# Nanobody variants against an Enterocloster phage tail assembly protein

Target, a phage tail assembly protein from Enterocloster: MGDKTQNETKKESSEAKKDWKIITLKKPVEYQGMEVKEIDLGKLEDLTAQDMNNAYDTYYALGGNRQIMQESTLLFAQIMAAQVTGYQIEVFERMGAKDAMCLKNRVYRFFFLEE

Starting nanobody binder, numbered sequentially along its chain: QVQLQESGGGLVQAGGSLRLSCAASGSTGPIFQAGWYRQAPGKQREFVAISTFVTTRYAGSVKGRFTISRDNAKNTVYLQMNSLEPEDTAVYYCNVLIGARSYWGQGTQVTVSA

The two are predicted to dock like this:
């Protein structure tokens, strides 16, 4: 029978309190008249295998290093963040270094360390 | 190397509709992100809409009235603008990230009369 409790827990977590998928930037980014203070990675949950294939193609098009696991790189995390937030990738390129490393770690956590 | 051709602008009465197109030529590879921005006289350029492979995002002022879409086979991005208001009057610019670079169109004028 459907996971009513799981769905309700998910909804409550989204509405009541931000979790680790929400990154509050230490240094907000201004780009094209927008000030970005927060990166919401919640739509990582909506990714499909096709989305992952598109991300791999994008990684190579943007000059990603072919000799390492791309999922461990900052560039990959920036690609995933741009895809799921709808912010232009330039926003993620302008992040302060600590915020960028946080982004990298949170994307990695989603794919490899969570359930 | 990549050239963007915007079209579909013009003059329309309030409540009307227009469909903007932005065709990319001169390069291979998929469009990673595609979006629309606008600049009214005396104002800063502002975000309108963006489409990725995963999601779309809209400025609050256009949500529910404007729809971004794309035809990957034609490397073309569209903005369907419904229920137009005089405040939508602006030069509209498309922006695409294709290959390793971000490109901007030259702009197309949209004028909405009362």
């Amino acid at each position: 029978m459907g996971d009513k409790t799981q769905n309700e827990t998910k909804k409550e977590s989204s509405e009541a309190k931000k979790d680790w998928k929400i990154i509050t930037l230490k240094k907000p980014v201004e780009y094209q008249g927008m000030e970005v203070k927060e990166i919401d990675l919640g739509k990582l949950e909506d990714l499909t295998a096709q989305d992952m294939n598109n991300a791999y193609d994008t990684y190579y098009a943007l000059g990603g290093n072919r000799q390492i696991m791309q999922e461990s790189t900052l560039l990959f995390a920036q690609i995933m963040a741009a895809q799921v937030t709808g912010y232009q990738i330039e926003v993620f390129e302008r992040m302060g270094a600590k915020d960028a490393m946080c982004l990298k770690n949170r994307v990695y956590r989603f794919f490899f360390l969570e359930e | 190397q990549v050239q963007l051709q915007e079209s579909g602008g013009g003059l329309v009465q309030a409540g009307g509709s227009l469909r903007l197109s932005c065709a990319a030529s001169g390069s291979t590879g998929p469009i990673f992100q595609a979006g629309w921005y606008r600049q009214a006289p005396g104002k800063q350029r502002e975000f309108v809409a963006i489409s990725t492979f995963v999601t779309t995002r809209y400025a609050g002022s256009v949500k529910g009235r404007f729809t971004i879409s794309r035809d990957n086979a034609k490397n073309t991005v569209y903005l369907q603008m419904n229920s137009l208001e005089p405040e939508d009057t602006a030069v509209y610019y498309c922006n695409v990230l294709i290959g390793a670079r971000s490109y901007w169109g030259q702009g197309t004028q949209v004028t909405v009369s009362a």

All structures and outcomes below were predicted by computation, and none was tested experimentally.

## CDR1, CDR2 and the target segment around Gln83

In trial 1, the variant carrying F32E, Q33L and F53L was predicted to bind far less tightly than the starting design. In CDR1, Phe32 had rested against target Thr58, Ile79, Ala82, Gln83 and Ile89, while Gln33 had hydrogen-bonded to the backbone of target Tyr87 and Ile89. In CDR2, Phe53 had contacted target Asn54 and Gln83. The variant could not be placed reliably. A charged glutamate may have suited the largely nonpolar surroundings of Phe32 poorly, but this trial did not separate the changes.

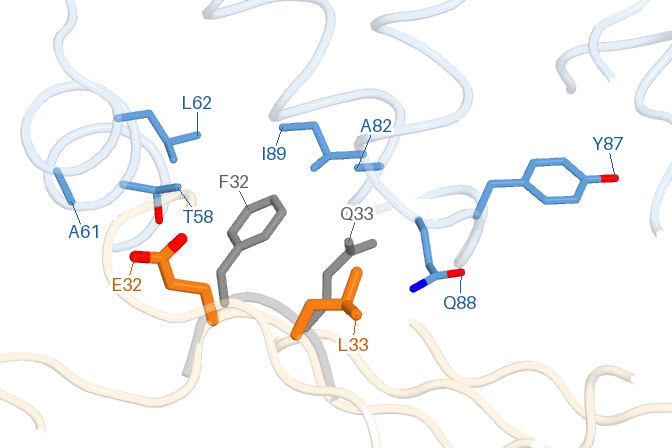
F32E and Q33L laid onto the earlier pose near target Thr58, Ala82 and Ile89, with old side chains gray, new ones orange and target residues blue. Throughout, dashed lines are the polar contacts of just the one model drawn; only those that persist from model to model count as bonds in the text.

As a result of T52P in trial 2, predicted affinity fell. Binder Thr52, in CDR2, had hydrogen-bonded to the backbone and side chain of Gln83 in a target helix. Proline lacks a hydroxyl and restricts the backbone, and either could have mattered, although the variant's binding mode was uncertain.

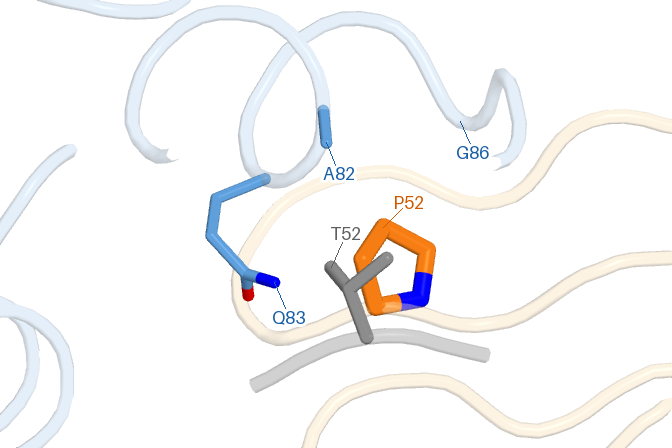
T52P beside target Ala82, Gln83 and Gly86.

With R57H in trial 3, predicted binding suffered. Arg57 in CDR2 had lain along the target loop at Gly86 and Tyr87. No dependable arrangement emerged for histidine, whose short, rigid side chain may have been unable to cover the same stretch.

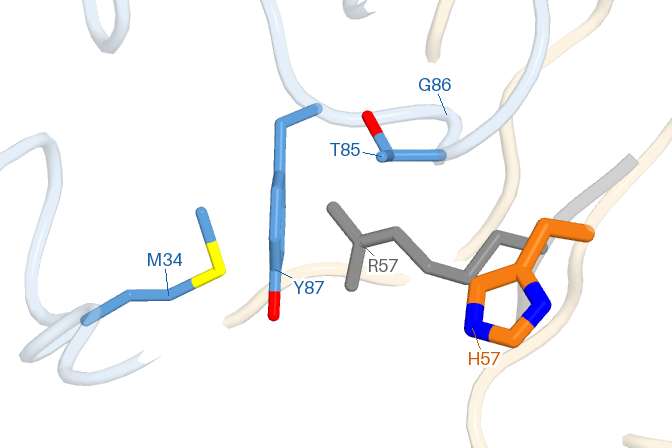
R57H near target Thr85, Gly86 and Tyr87.

Trial 4 combined Q33H, V54T and R57Y, and predicted binding moved sharply downward. Besides replacing the loop contacts of binder Gln33 and Arg57, it added a hydroxyl at CDR2 position 54, where valine had met target Leu47, Asp51, Gln83 and Val84. The modelled complex was too uncertain to show new contacts, and the loss could not be assigned to any one change.

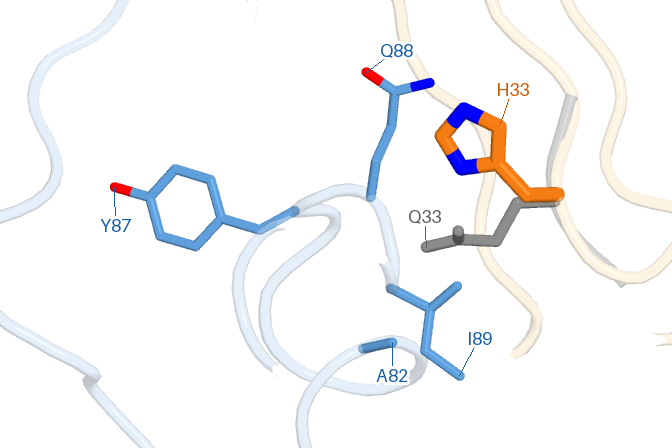
Q33H laid onto the earlier pose beside target Tyr87, Gln88 and Ile89.

In trial 5, the variant with Q33L alone was predicted to bind far less tightly than the starting design, which remained the best design so far. Leucine is close to glutamine in size, but its side chain cannot hydrogen-bond to the backbone of target Tyr87 and Ile89. Although the variant had no reliable placement, the result suggested that these bonds anchored the binder. This change could also have been enough to explain trial 1.

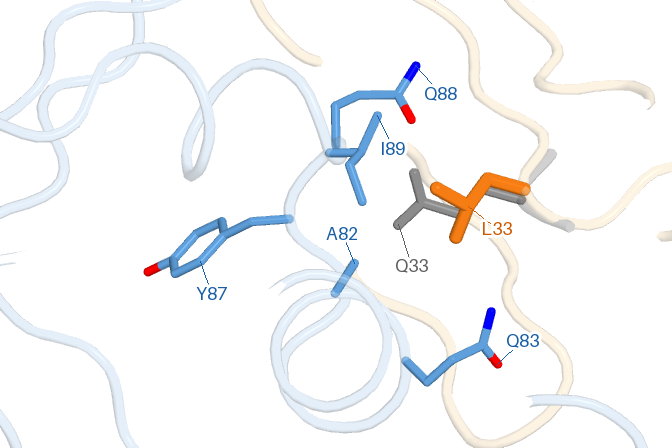
Q33L beside target Tyr87, Gln88 and Ile89.

## CDR3, CDR2 and target residues Gly86 to Glu90

S102T, in trial 6, brought a gain in predicted affinity and was carried forward. Both serine and threonine at this CDR3 position hydrogen-bonded to target Glu90, so the contacts did not explain the gain. The branched threonine may have held its hydroxyl more steadily toward the carboxylate.

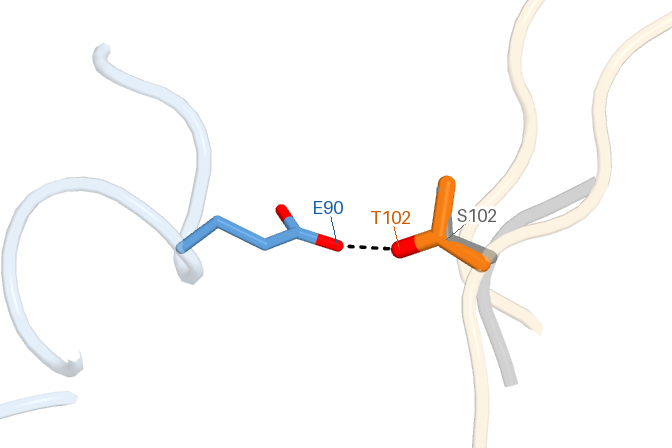
S102T beside target Glu90.

With F53L, R57L and L97F in trial 7, predicted binding suffered greatly relative to the S102T design. Binder Leu53 kept its backbone hydrogen bond to target Gln83 but no longer lay against that residue. Binder Arg57 had by now formed a hydrogen bond to the backbone of target Gly86, whereas Leu57 reached only Tyr87. In CDR3, Phe97 kept contact with target Ile89 and added Leu62. Nearby, binder Thr52 gained contact with target Gly86, and binder Val54 lost target Val84. The new contacts apparently did not offset the losses.

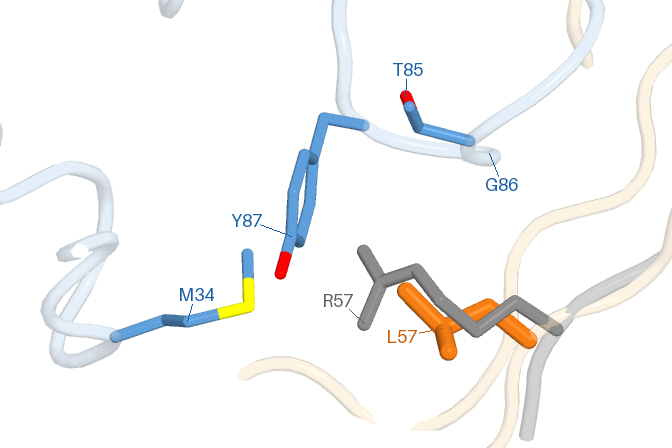
R57L near target Thr85, Gly86 and Tyr87.

For R57K alone, in trial 8, the direction of predicted binding was steeply downward. Lysine kept the positive charge and the contact with target Tyr87, but neither touched nor hydrogen-bonded to Gly86. Charge therefore seemed insufficient, and the flat guanidinium group of arginine probably fitted this exposed backbone better.

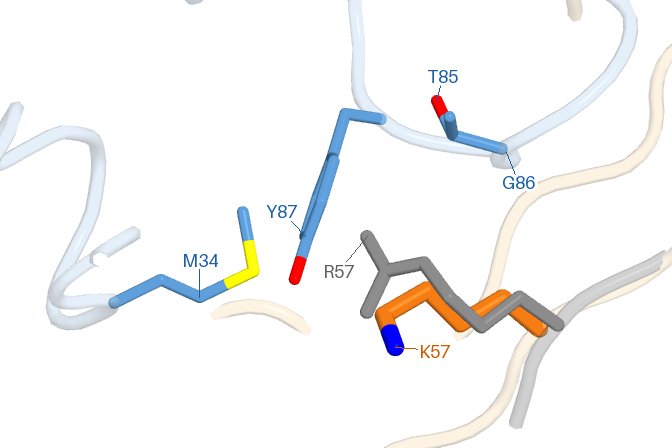
R57K with target Met34, Gly86 and Tyr87.

The T102Y variant of trial 9 was predicted to bind far less tightly than the best design so far. Binder Thr102 had hydrogen-bonded to target Glu90, and with tyrosine the complex could not be modelled with confidence. Tyrosine carries its hydroxyl at the end of a bulky ring, probably too far out for the same bond.

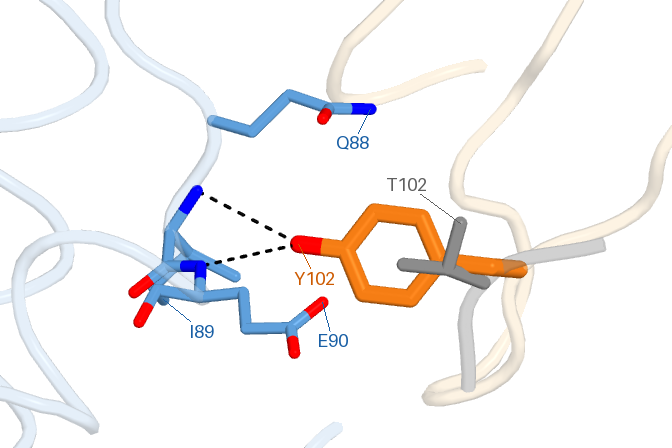
T102Y near target Gln88, Ile89 and Glu90.

As a result of R57M in trial 10, much predicted affinity was lost. Methionine, like leucine and lysine, retained target Tyr87 but gave up Gly86, and binder Ile50 also lost contact with target Gln88. A long, flexible side chain without arginine's polar head appeared inadequate.

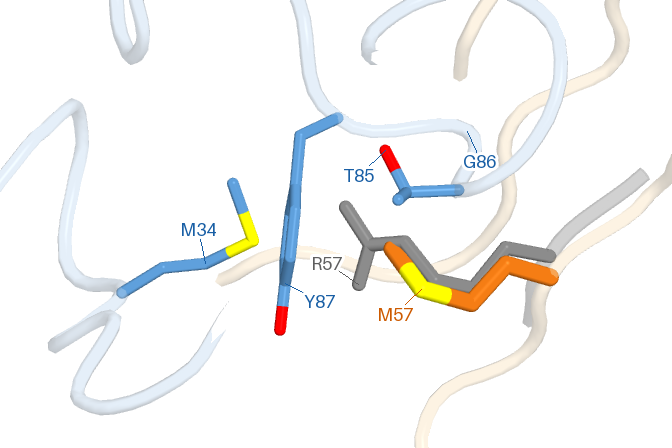
R57M near target Thr85, Gly86 and Tyr87.

With Q33R, F53H and T102E in trial 11, predicted binding suffered heavily. The changes replaced the glutamine bonded to the target backbone, made the ring beside target Asn54 and Gln83 more polar, and put an acid where threonine had bonded to target Glu90. Charge repulsion was plausible, but the variant had no trustworthy placement and no change was isolated.

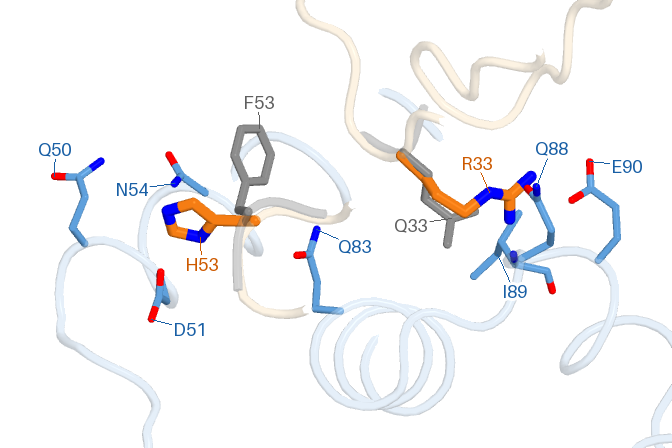
Q33R and F53H laid onto the earlier pose near target Asn54, Gln83 and Gln88.

Trial 12 made T102N, and predicted binding moved downward. Asparagine still hydrogen-bonded to target Glu90, and binder Ala100 gained contact with target Leu62. However, binder Phe47, Val54 and Trp104 lost their respective contacts with target Met34, Asp51 and Gln32. Keeping the bond with a longer side chain may have shifted the binder at the expense of distant contacts.

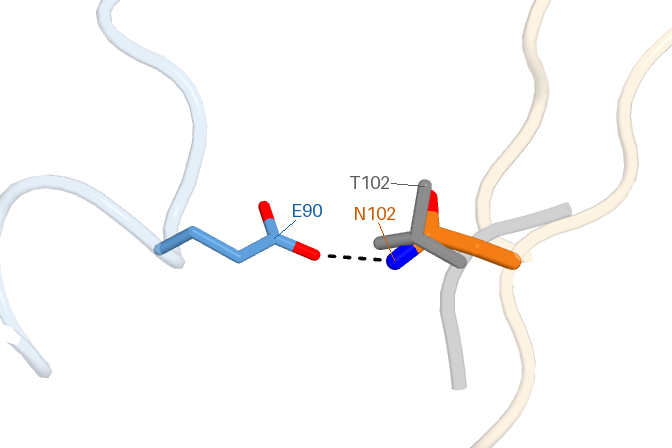
T102N beside target Glu90.

## CDR2 and the edges of the interface

In trial 13, the T55V variant was predicted to bind more tightly than the best design so far, and the change was kept alongside S102T. Thr55 in CDR2 had hydrogen-bonded to target Lys43 and touched Val84. Valine, similar in shape but nonpolar, rested against both. An exposed bond to lysine competes with water, so nonpolar contact may have been worth more here.

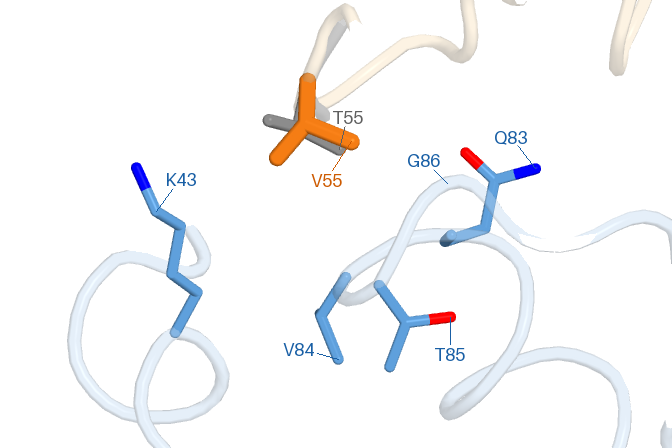
T55V near target Lys43, Val84 and Thr85.

With T28S in trial 14, predicted affinity was neither appreciably gained nor lost, and the change was not kept. Neither residue at this CDR1 position made lasting contact with the target, consistent with the methyl group mattering little.

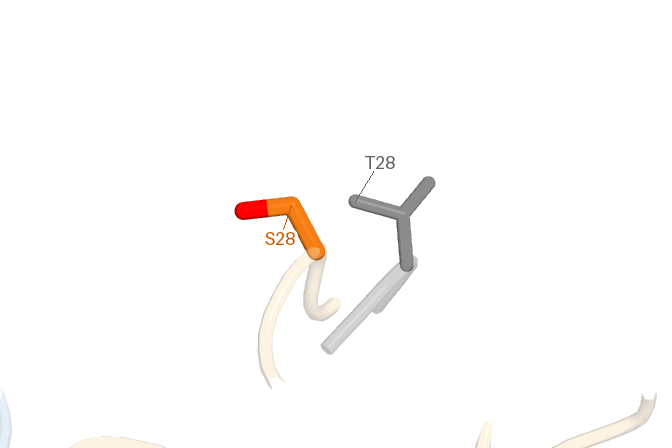
T28S, with no target residue close enough to be drawn.

With T52A in trial 15, predicted binding suffered greatly. Binder Thr52 had lain against target Gln83 and hydrogen-bonded to its backbone, whereas alanine only grazed Ala82, Gln83 and Gly86. Binder Val54 also lost contact with target Gln83. New hydrogen bonds from binder Gln33 and Arg45 to target Ala82 and Gln32, respectively, and a contact between binder Phe53 and target Asp51 did not compensate. The threonine hydroxyl probably helped to seat CDR2 on the helix.

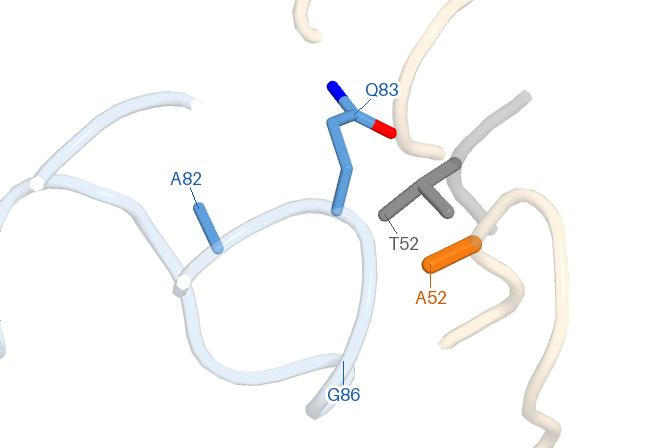
T52A beside target Ala82, Gln83 and Gly86.

Trial 16 repeated T52P, now on the design carrying S102T and T55V, and predicted binding dropped steeply. The complex was again uncertain. Like alanine, proline could not supply the side-chain bond to the backbone of target Gln83, which supported the same inference.

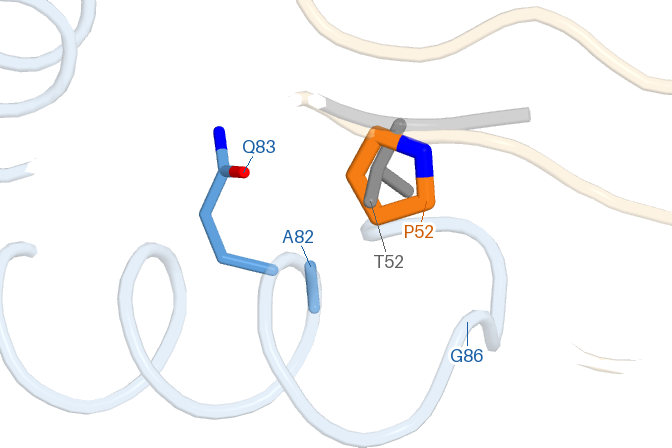
T52P with target Ala82, Gln83 and Gly86.

The I50G variant of trial 17 was predicted to bind about as tightly as the best design so far and was not retained. Ile50 in CDR2 had contacted target Gly86 and Gln88, while glycine made no persistent contact. Binder Tyr37, in the framework, also lost its hydrogen bond to target Gln88. Neither that bond nor the bulk of isoleucine seemed essential.

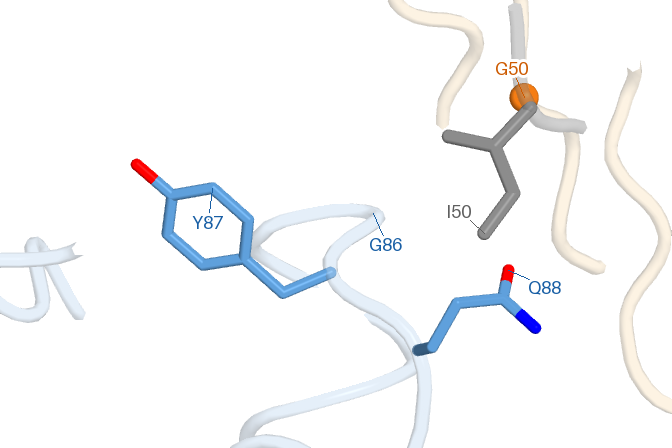
I50G near target Gly86, Tyr87 and Gln88.

As a result of T52H, V54N and N95Y in trial 18, predicted affinity fell greatly. The changes removed the hydroxyl bonded to target Gln83, put an amide where valine had touched target Val84, and enlarged a CDR3 residue that had only brushed target Tyr31 and Gln88. No reliable structure resulted. The loss agreed with earlier changes to binder Thr52, although the other changes may have contributed.

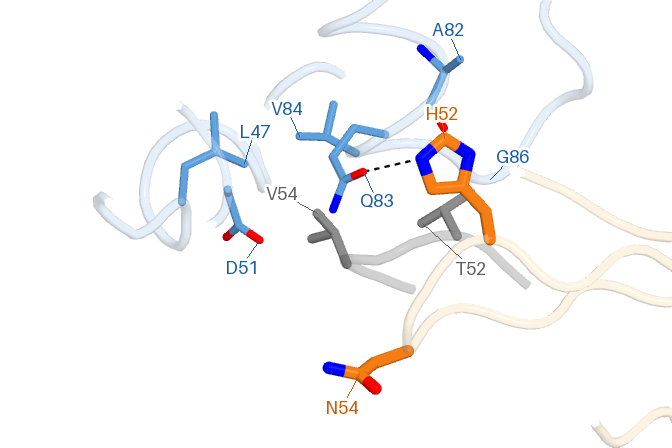
T52H and V54N near target Asp51, Gln83 and Val84.

With A34G, I50S and A100P in trial 19, predicted binding improved, and all three changes were kept. Binder Ser50 exchanged the contacts of isoleucine for a hydrogen bond to the backbone of target Gly86. In CDR1, Gly34 lightly touched target Gln88, where alanine had made no steady contact. In CDR3, Pro100 skimmed target Ala61 and Leu62, as alanine had. Binder Tyr37 again lost its bond to target Gln88. The serine bond or a stiffer CDR3 could have helped, but no change was tested alone.

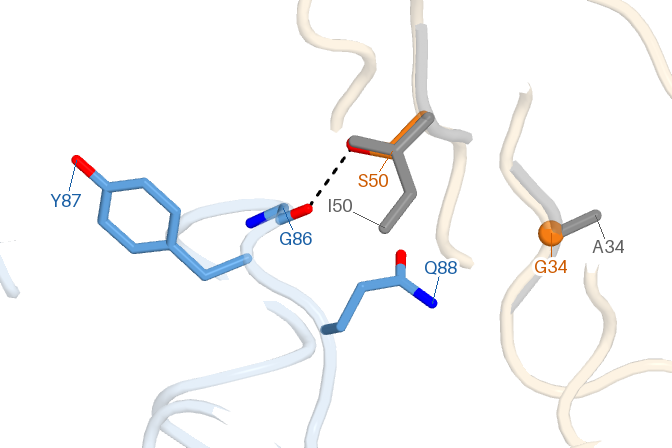
I50S and A34G near target Gly86, Tyr87 and Gln88.

## The whole interface

The best design overall carried A34G, I50S, T55V, A100P and S102T. It was predicted to bind far more tightly than the starting design, with a confidently modelled interface.

Final sequence: QVQLQESGGGLVQAGGSLRLSCAASGSTGPIFQGGWYRQAPGKQREFVASSTFVVTRYAGSVKGRFTISRDNAKNTVYLQMNSLEPEDTAVYYCNVLIGPRTYWGQGTQVTVSA

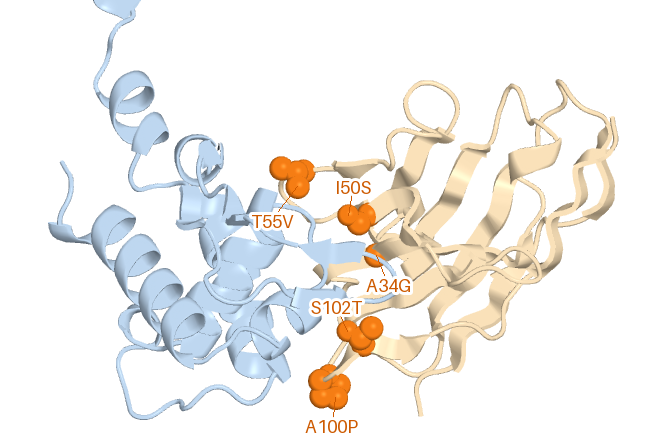
The final complex, with the target pale blue, the binder pale orange and side chains that differ from the start as orange spheres.

The predictions favored a binder that met the target backbone from Gln83 to Ile89 with well-fitted polar side chains. The clearest preferences were for glutamine at binder position 33, threonine at 52 and arginine at 57, although the final Arg57 lay along target Thr85 to Tyr87 without its earlier hydrogen bond. Threonine was preferred at 102, facing target Glu90, and valine at 55, against target Lys43 and Val84. Serine at 50 was favored in combination with Gly34 and Pro100.

Around these positions, binder Phe32, Phe53, Val54 and Leu97 supplied nonpolar contacts, and framework Tyr37, Phe47 and Trp104 covered target Gln32 and Met34, though none was changed alone. The predictions disfavored removing the hydrogen-bonding groups at binder positions 33 and 52, replacing Arg57 even with lysine, and placing residues larger than threonine at 102.